Swapping residues in an antibody Fv against a DUF86 protein

The target was a DUF86 domain-containing protein from Caldicellulosiruptor: MNEKYLEIVQKINELTSTMSEAFDHIMNVQIPQLRFEDSFYLLNDIIEAFFSISSALRVVQDEFDIESLQNTGNEFQERLSELLQMYKQPEAEKLLAKYQNEIMPVYEKWQRHLLSTINRYQA

The starting Fv, with its heavy chain (HC) and light chain (LC) each numbered sequentially, was: VH: QVQLQQSGAELVRPGTSVKVSCKASGYTSPVTYIQWIKQRPGQGLEWIGVIIPVVNFIDYNANFKGKATLTADKSSSIVYMQLSSLTSDDSAVYFCARRKTPRSFYLAYWGQGTTLTVSS VL: DVVMTQTPLSLPVSLGDQASISCSSSQSLLRTDGNIHLHWYLQKPGQSPKLLIYKVSNRASGVPDRFSGSGSGTYFTLKISRVEAEDLGVYFCSQQGHFGATFGGGTKLEIK

Predicted complex (target, then binder):
């Protein structure tokens, strides 16, 4: 059992759990309360977590099929870039729709792909 | 310590293009907002645009669309600004700058500046 | 578009004087986080601008307590209680949204 691998998997699970909680808080609390600056802070935390996961995967890339995961990751990154454009002039209804209808489906697809990939290493 | 190191001064002819670089070092945050600022001699500061390389996000001041093009080399932590169709009005010092954190809506770190002289 | 207007353009002083610089914005800088996003930078001769004060009144790291900022609505003031030679240069007020920034025209603090 590779102890370094297990630490990376645990960290990835913690980061994705935190990302999911941040998305829920943005959509269910912050945007409805017109707290756009607070949601912008959490969005940047989500982006940082995504980058941290991507970097961690490169350390163990010999153990995983990261090429396939890169495709769903690139799709998520594109949606995040589009979402950032909306923060130039934030509007609650448009932001909420973007998060719920475009971001979350792509995030959940990437997240499922990620977790399926890293969990395959279980002995 | 965070430092932004810019490429050196440029002396160029009108109608040409120039590419200015900005390399971050001492970096501790994976998310970086690199902004570009123009200052003509003896004059104020004018925002050109921003690039966030990790998500391929770019935004420009409308006055600089078509004039400035921002790009990044993600592998080297270098961002670039290309200025095209140069005129004497483009003669200025150009700064790159960044926030302390994504939460900071102010420019905490500045490069040393790159002087561009467009001579006829 | 937010327009930032500074006065005066030039402020001649003697060392030890009190100095006051004014900045106004064309619209409110209060954002939905409850903070007013007005900042001040100092550009010393031959140098890059450096952050001096953020969010109206918060001094950046290493900035002496002789610098103070205040203001509300659309009118803001930077004060220097006792000017020293190292304070000479050009002061800029600024606001920044999520991505872009605008700057006042600058105030040159110089010796009489």
């Amino acid at each position: 059992m590779n102890e370094k691998y297990l630490e990376i998997v645990q960290k990835i699970n913690e980061l994705t759990s935190t990302m999911s909680e941040a998305f829920d808080h943005i959509m269910n609390v912050q945007i409805p309360q017109l707290r756009f600056e607070d949601s912008f802070y959490l969005l940047n935390d989500i982006i940082e977590a995504f980058f941290s996961i991507s970097s961690a995967l490169r350390v163990v890339q010999d153990e995983f099929d990261i090429e396939s995961l890169q495709n769903t990751g690139n799709e998520f990154q594109e949606r995040l870039s589009e979402l950032l454009q909306m923060y130039k002039q934030p509007e609650a209804e448009k932001l909420l729709a973007k998060y719920q209808n475009e971001i979350m489906p792509v995030y959940e697809k990437w997240q499922r792909h990620l977790l399926s990939t890293i969990n395959r290493y279980q002995a | 310590q965070v430092q932004l190191q810019q490429s050196g001064a440029e002396l160029v002819r009108p109608g040409t293009s120039v590419k200015v670089s900005c390399k971050a070092s001492g970096y501790t945050s994976p998310v970086t907002y690199i902004q570009w600022i123009k200052q003509r001699p003896g004059q104020g500061l004018e925002w050109i645009g921003v690039i966030i390389p990790v998500v391929n996000f770019i935004d420009y001041n409308a006055n600089f669309k078509g004039k400035a093009t921002l790009t990044a080399d993600k592998s080297s932590s270098i961002v670039y600004m290309q200025l095209s169709s140069l005129t004497s009005d483009d003669s200025a010092v150009y700064f790159c700058a960044r926030r302390k954190t994504p939460r900071s809506f102010y420019l905490a770190y500045w490069g040393q500046g790159t002087t561009l002289t467009v001579s006829s | 578009d937010v327009v930032m207007t500074q006065t005066p353009l030039s402020l001649p002083v003697s060392l030890g004087d009190q100095a006051s610089i004014s900045c106004s914005s064309s619209q409110s800088l209060l954002r939905t986080d409850g903070n007013i996003h007005l900042h001040w930078y100092l550009q010393k001769p031959g140098q890059s601008p450096k952050l001096l004060i953020y969010k109206v009144s918060n001094r950046a790291s290493g900035v002496p307590d002789r610098f103070s900022g205040s203001g509300s609505g659309t009118y803001f003031t930077l004060k220097i209680s006792r000017v020293e030679a190292e304070d000479l240069g050009v002061y800029f007020c600024s606001q920044q949204g999520h991505f872009g920034a605008t700057f006042g025209g600058g105030t040159k603090l110089e010796i009489k």

Every structure and change in binding described here was predicted by computation, and none was measured.

In round 1, introducing HC N56L/LC T32Y decreased the predicted affinity. In CDR-L1, LC T32 had hydrogen-bonded to the backbone of target F36 and E37 and to the E37 side chain. The tyrosine lay against target L34 and F36 instead, and only the bond from its own backbone to E37 survived. HC 56, in CDR-H2, just grazed target Q77 and S81 with either side chain. The lost hydrogen bonds seemed the likelier cause, though neither swap was tested alone.

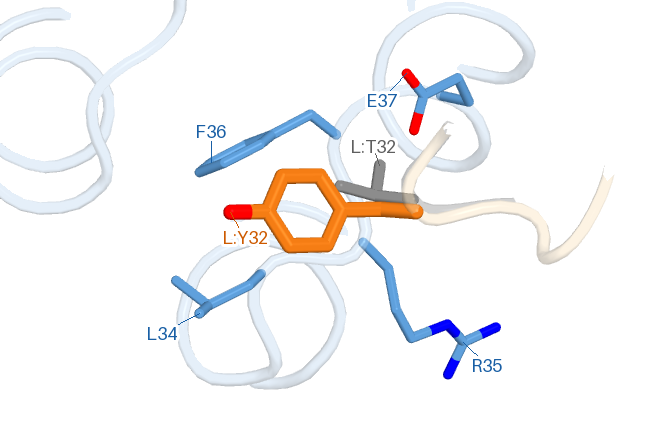
LC T32Y beside target L34, R35, F36 and E37, with the old side chain in gray, the new one in orange and the target residues in blue. In every panel, a dashed line is a polar contact in that particular model; the text counts only contacts that most of the models share.

In round 2, the HC Y33D variant of the starting design lost a great deal of predicted affinity. This CDR-H1 tyrosine had rested against target F40 and N44 and hydrogen-bonded to N44. Aspartate made no lasting contact, and nearby HC P30 came away from target E48. Presumably the short, charged side chain could neither reach the helix nor cover the F40 ring as tyrosine had.

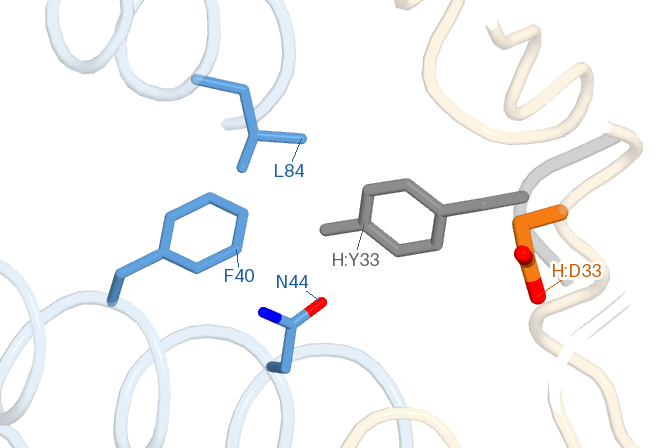
HC Y33D with target F40, N44 and L84.

Within the light chain, the T32S/H98F change of round 3 increased the computed affinity, and this became the best design so far. In CDR-L3, LC H98 had touched target F40 and Y87 and hydrogen-bonded to the Y87 backbone. Phenylalanine gave up that bond but spread across target F36, E37, F40 and Y87, a largely aromatic patch that should suit a nonpolar ring. LC S32 kept only its backbone bond to target E37. The broader packing may have outweighed the lost hydrogen bonds, but the gain could be assigned only to the pair, and both swaps were carried forward.

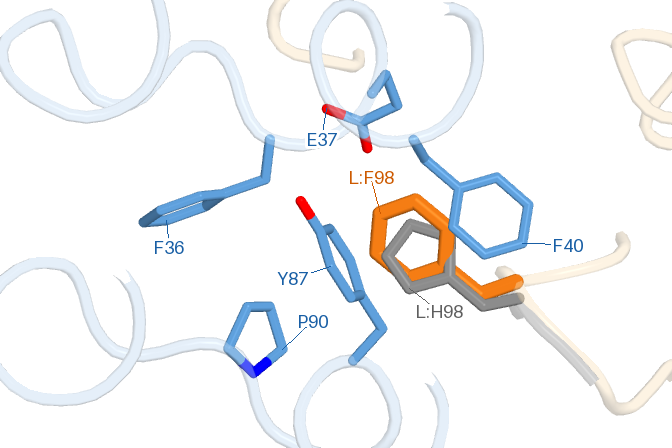
LC H98F among target F36, E37, F40, Y87 and P90.

The verdict on HC S29M/F57P, in round 4, was sharply reduced binding in the model. HC F57 in CDR-H2 had lain across target L84, Q85 and K88, whereas proline only brushed Q85. HC V55 also lost its backbone hydrogen bond to target S81, suggesting that proline had disturbed the loop as well as removing the ring. There were gains: HC M29 in CDR-H1 settled against target E48, which serine had hardly reached, the HC V31 backbone bonded to E48, and HC I58 leaned on target Q85. Evidently these did not compensate.

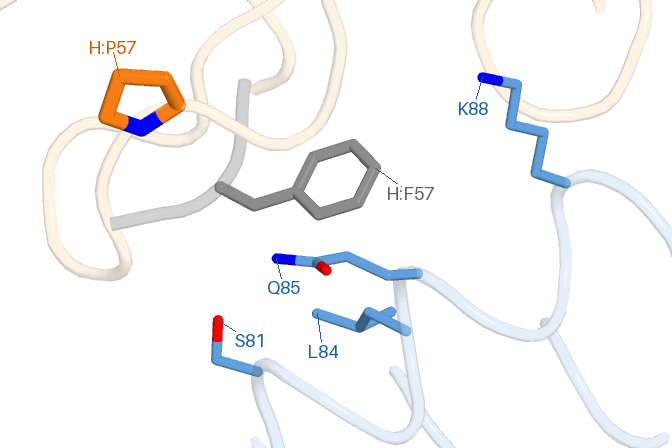
HC F57P facing target S81, L84, Q85 and K88.

Round 5 returned to HC Y33D, now on the LC T32S/H98F background, and the variant, modelled in complex with the target, was seemingly a weaker binder. Again the packing against target F40 and N44 and the hydrogen bond to N44 disappeared. Elsewhere HC F57 lost touch with target K88, while LC D33 and LC F98 picked up contacts with target E37 and P90, respectively. A loss on both backgrounds argued that the tyrosine was an anchor.

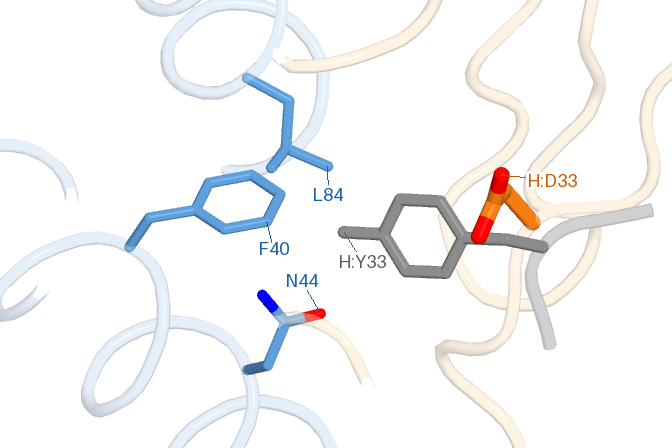
HC Y33D and the target residues F40, N44 and L84.

In round 6, introducing LC D33N increased the predicted affinity. The CDR-L1 aspartate had hydrogen-bonded to target Y41, but it sat near the acidic target residues E37 and D38. Asparagine lay against E37 and hydrogen-bonded to both acids. It is about the same size as aspartate, but neutral and able to donate hydrogen bonds, so it probably turned a repulsion into an attraction. In addition, LC N35 formed hydrogen bonds to target E37 and Y41, and the HC I58 backbone bonded to target Q85. The best design so far now carried LC T32S/D33N/H98F.

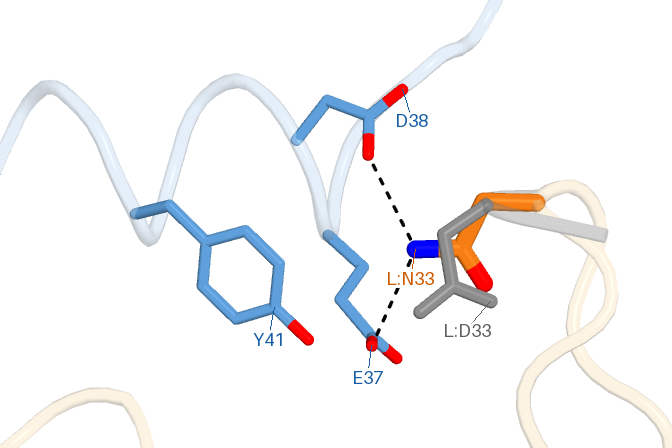
LC D33N next to target E37, D38 and Y41.

The HC I52V variant of round 7 kept about the same predicted affinity. This CDR-H2 isoleucine had made only glancing contact with target L84, and valine, a carbon shorter, made none that persisted. The contact was apparently worth little, and the swap was not kept.

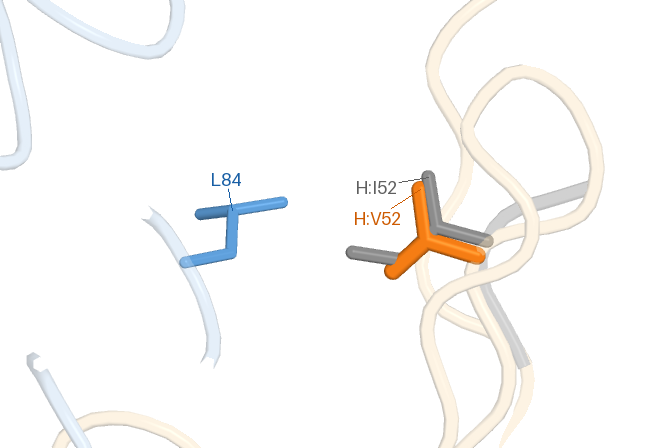
HC I52V near target L84.

Within CDR-H2, the HC F57M change of round 8 did not appreciably alter the computed affinity. Methionine still covered target L84 and Q85, though it lacked the ring's contact with K88. A large hydrophobic side chain therefore seemed sufficient here, aromatic or not. The best design so far retained its phenylalanine.

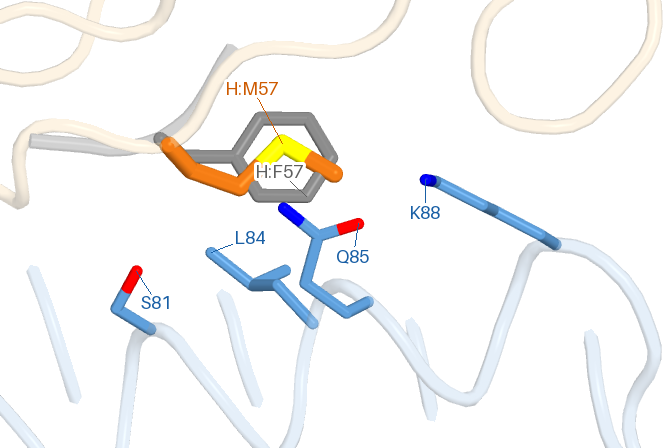
HC F57M alongside target S81, L84, Q85 and K88.

In round 9, the predicted verdict on HC N56D was essentially unchanged binding. Asparagine and aspartate alike only skimmed target Q77 and S81. At the rim of the interface the new charge could probably stay solvated, at little cost and to little benefit. The swap was not carried forward.

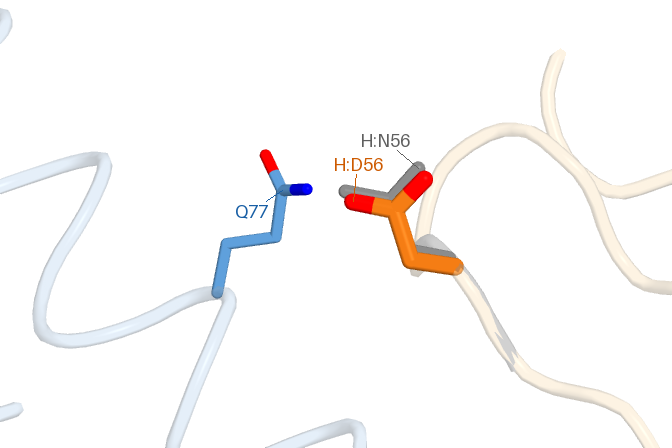
HC N56D near target Q77.

Modelled with the target, the HC V55A/R99I variant of round 10 appeared a far weaker binder. HC V55 in CDR-H2 had sat against target F51 and made a backbone hydrogen bond to S81. Alanine did neither, and lay only loosely near target Q77, S81 and L84. HC R99 in CDR-H3 had scarcely reached target F40, and isoleucine held no contact. Further off, HC S29 lost its hydrogen bond to target E48, and LC H37 its packing against target E37. The smaller side chain may have left F51 poorly covered, or the arginine may have been supporting neighbouring loops; the paired swaps could not tell these apart.

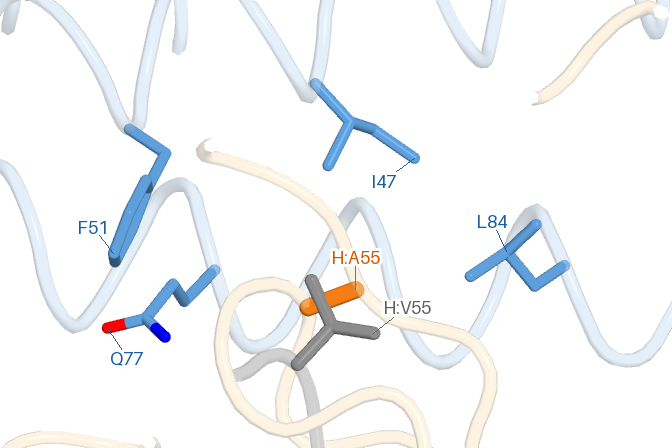
HC V55A with target I47, F51, Q77 and L84.

Introducing HC P102A in round 11 left the expected affinity about where it was. Alanine met target N44 as the proline had, so this CDR-H3 position seemed to need neither the ring nor its hold on the backbone. With nothing gained, the proline stayed.

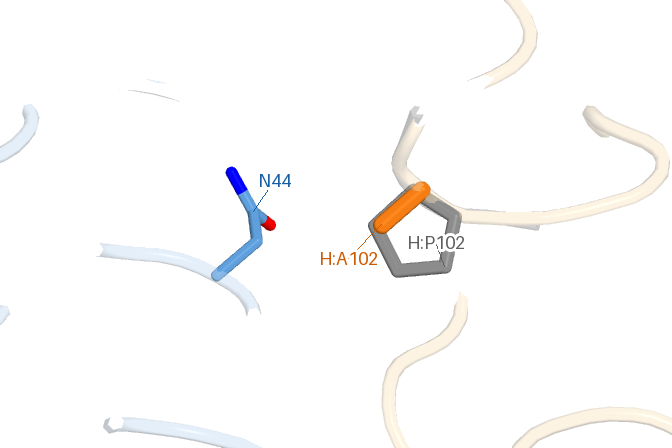
HC P102A beside target N44.

In round 12, the HC F57D/F105L variant lost predicted affinity. HC D57 still touched target L84 and Q85 and added a hydrogen bond to Q85, but it lost K88 and put a charge beside the leucine. In CDR-H3, HC F105 had spanned target E37, F40 and Y41, whereas leucine only grazed F40. The HC V55 backbone bond to target S81 and the LC F98 contact with target F36 went too. Both swaps removed hydrophobic surface, and either could have accounted for the loss.

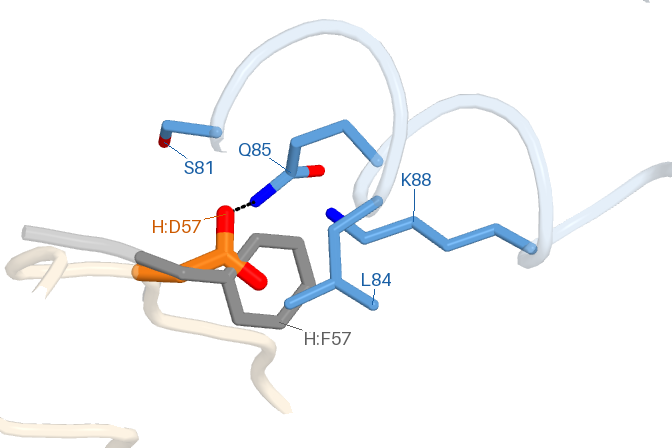
HC F57D opposite target S81, L84, Q85 and K88.

Within the Fv, the HC D59R/LC F98W change of round 13 decreased the modelled affinity. HC D59 in CDR-H2 had formed a salt bridge with target K88, and arginine put a positive charge beside that lysine instead. The tryptophan kept the phenylalanine's partners, extended to target K88 and P90, and hydrogen-bonded to the Y87 backbone, although HC F105 came off target Y41. The charge reversal was the more plausible culprit, and what tryptophan would do alone remained unknown.

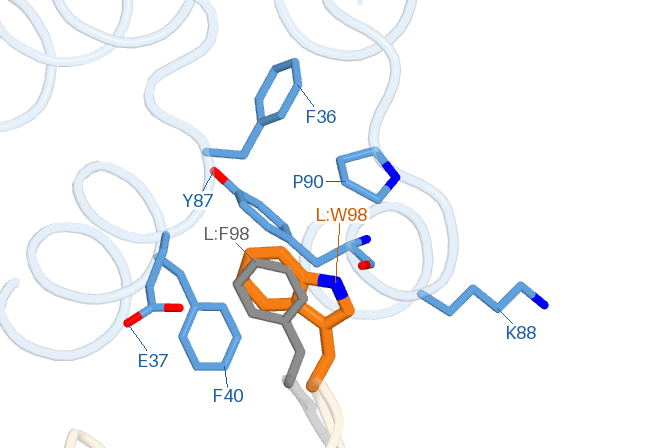
LC F98W among target F36, E37, F40, Y87, K88 and P90.

The computed verdict on HC R103Q/LC R31S, in round 14, was little change in binding. HC R103 in CDR-H3 had lain on target Y41 and formed a salt bridge with D45. Glutamine stayed on Y41 and hydrogen-bonded to its backbone and to D45. Similarly, in CDR-L1, the packing and salt bridge between LC R31 and target E37 gave way to a serine hydrogen bond. Neutral donors seemed able to stand in for these charges, perhaps because desolvation offsets much of what a salt bridge offers. Neither swap was kept.

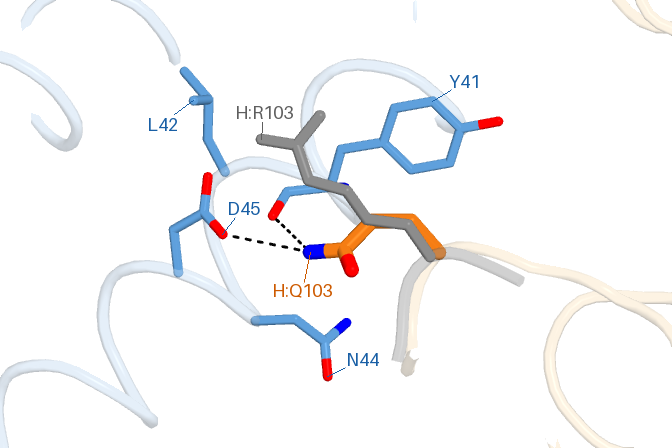
HC R103Q with target Y41, L42, N44 and D45.

In round 15, the HC F105Y/LC F99I variant looked a weaker binder in the modelled complex. HC Y105 kept the contacts with target E37, F40 and Y41. In CDR-L3, however, LC F99 had bridged target F40, L84, Y87 and K88, and isoleucine reached only F40 and K88. Hydrogen bonds from HC S29, V54 and V55 to target E48, Q77 and S81, respectively, were also lost, although HC V55 gained packing against target I47 and Q77, and LC S32 bonded to the target L34 backbone. The missing ring at LC 99 was the simplest explanation, but a cost from the added hydroxyl could not be excluded.

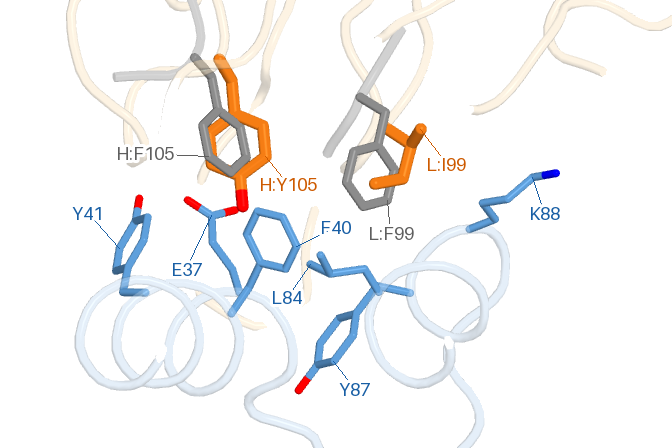
LC F99I and HC F105Y with target E37, F40, Y41, L84, Y87 and K88.

Introducing HC Y106Q/LC G100D in round 16 left the predicted affinity much the same. Neither position, in CDR-H3 and CDR-L3 respectively, held a contact with the target before or after, which probably explained the tolerance. HC S29 lost its hydrogen bond to target E48, while LC S32 gained one to the target L34 backbone. These swaps were not kept.

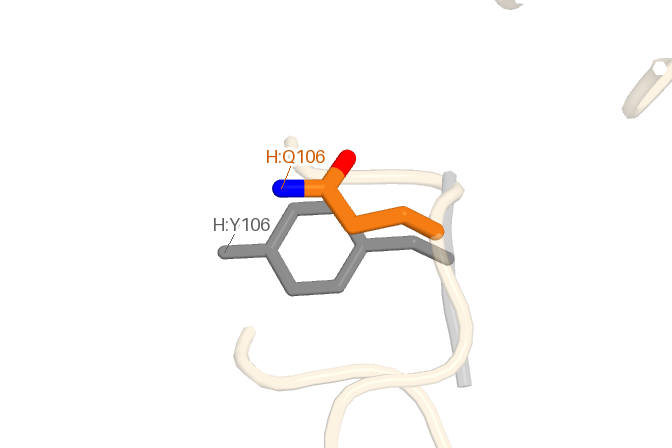
HC Y106Q, with no target residue close enough to be drawn.

The best design overall was the one from round 6, LC T32S/D33N/H98F, which was predicted to bind far better than the starting Fv and had a confidently modelled interface. Its sequence was: VH: QVQLQQSGAELVRPGTSVKVSCKASGYTSPVTYIQWIKQRPGQGLEWIGVIIPVVNFIDYNANFKGKATLTADKSSSIVYMQLSSLTSDDSAVYFCARRKTPRSFYLAYWGQGTTLTVSS VL: DVVMTQTPLSLPVSLGDQASISCSSSQSLLRSNGNIHLHWYLQKPGQSPKLLIYKVSNRASGVPDRFSGSGSGTYFTLKISRVEAEDLGVYFCSQQGFFGATFGGGTKLEIK

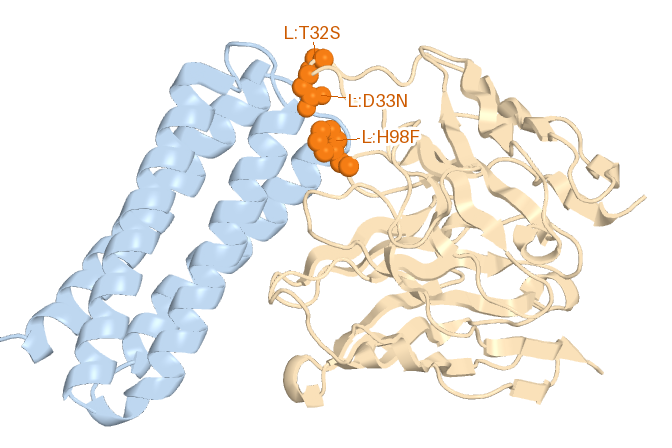
The whole final complex, with the target in pale blue, the Fv in pale orange and the side chains of LC T32S/D33N/H98F as orange spheres.

Taken together, the predictions favored aromatic cover over the helical face around target F40, from F36 and Y41 across to L84 and Y87. HC Y33, HC F105, LC F98 and LC F99 supplied it. The evidence was cleanest for HC Y33, which also hydrogen-bonded to target N44, since the others were changed only in pairs. Alongside them, the models favored a large hydrophobic residue at HC 57, either phenylalanine or methionine, over target L84 and Q85, and probably valine at HC 55 against target F51.

At the acidic patch of target E37 and D38, the predictions preferred a neutral hydrogen-bond donor, asparagine, to aspartate at LC 33. An acid appeared to belong at HC 59, opposite target K88, while LC 31 and HC 103 accepted either arginine or a neutral donor. HC 52, 56, 102 and 106 and LC 100 each tolerated a swap without benefit. The clearest thing to avoid was aspartate at HC 33 or LC 33. Paired swaps also cautioned, less directly, against proline or aspartate at HC 57, a positive charge at HC 59, tyrosine at LC 32, shrinking HC V55 while replacing HC R99, and trading the rings at HC 105 or LC 99 for aliphatic side chains.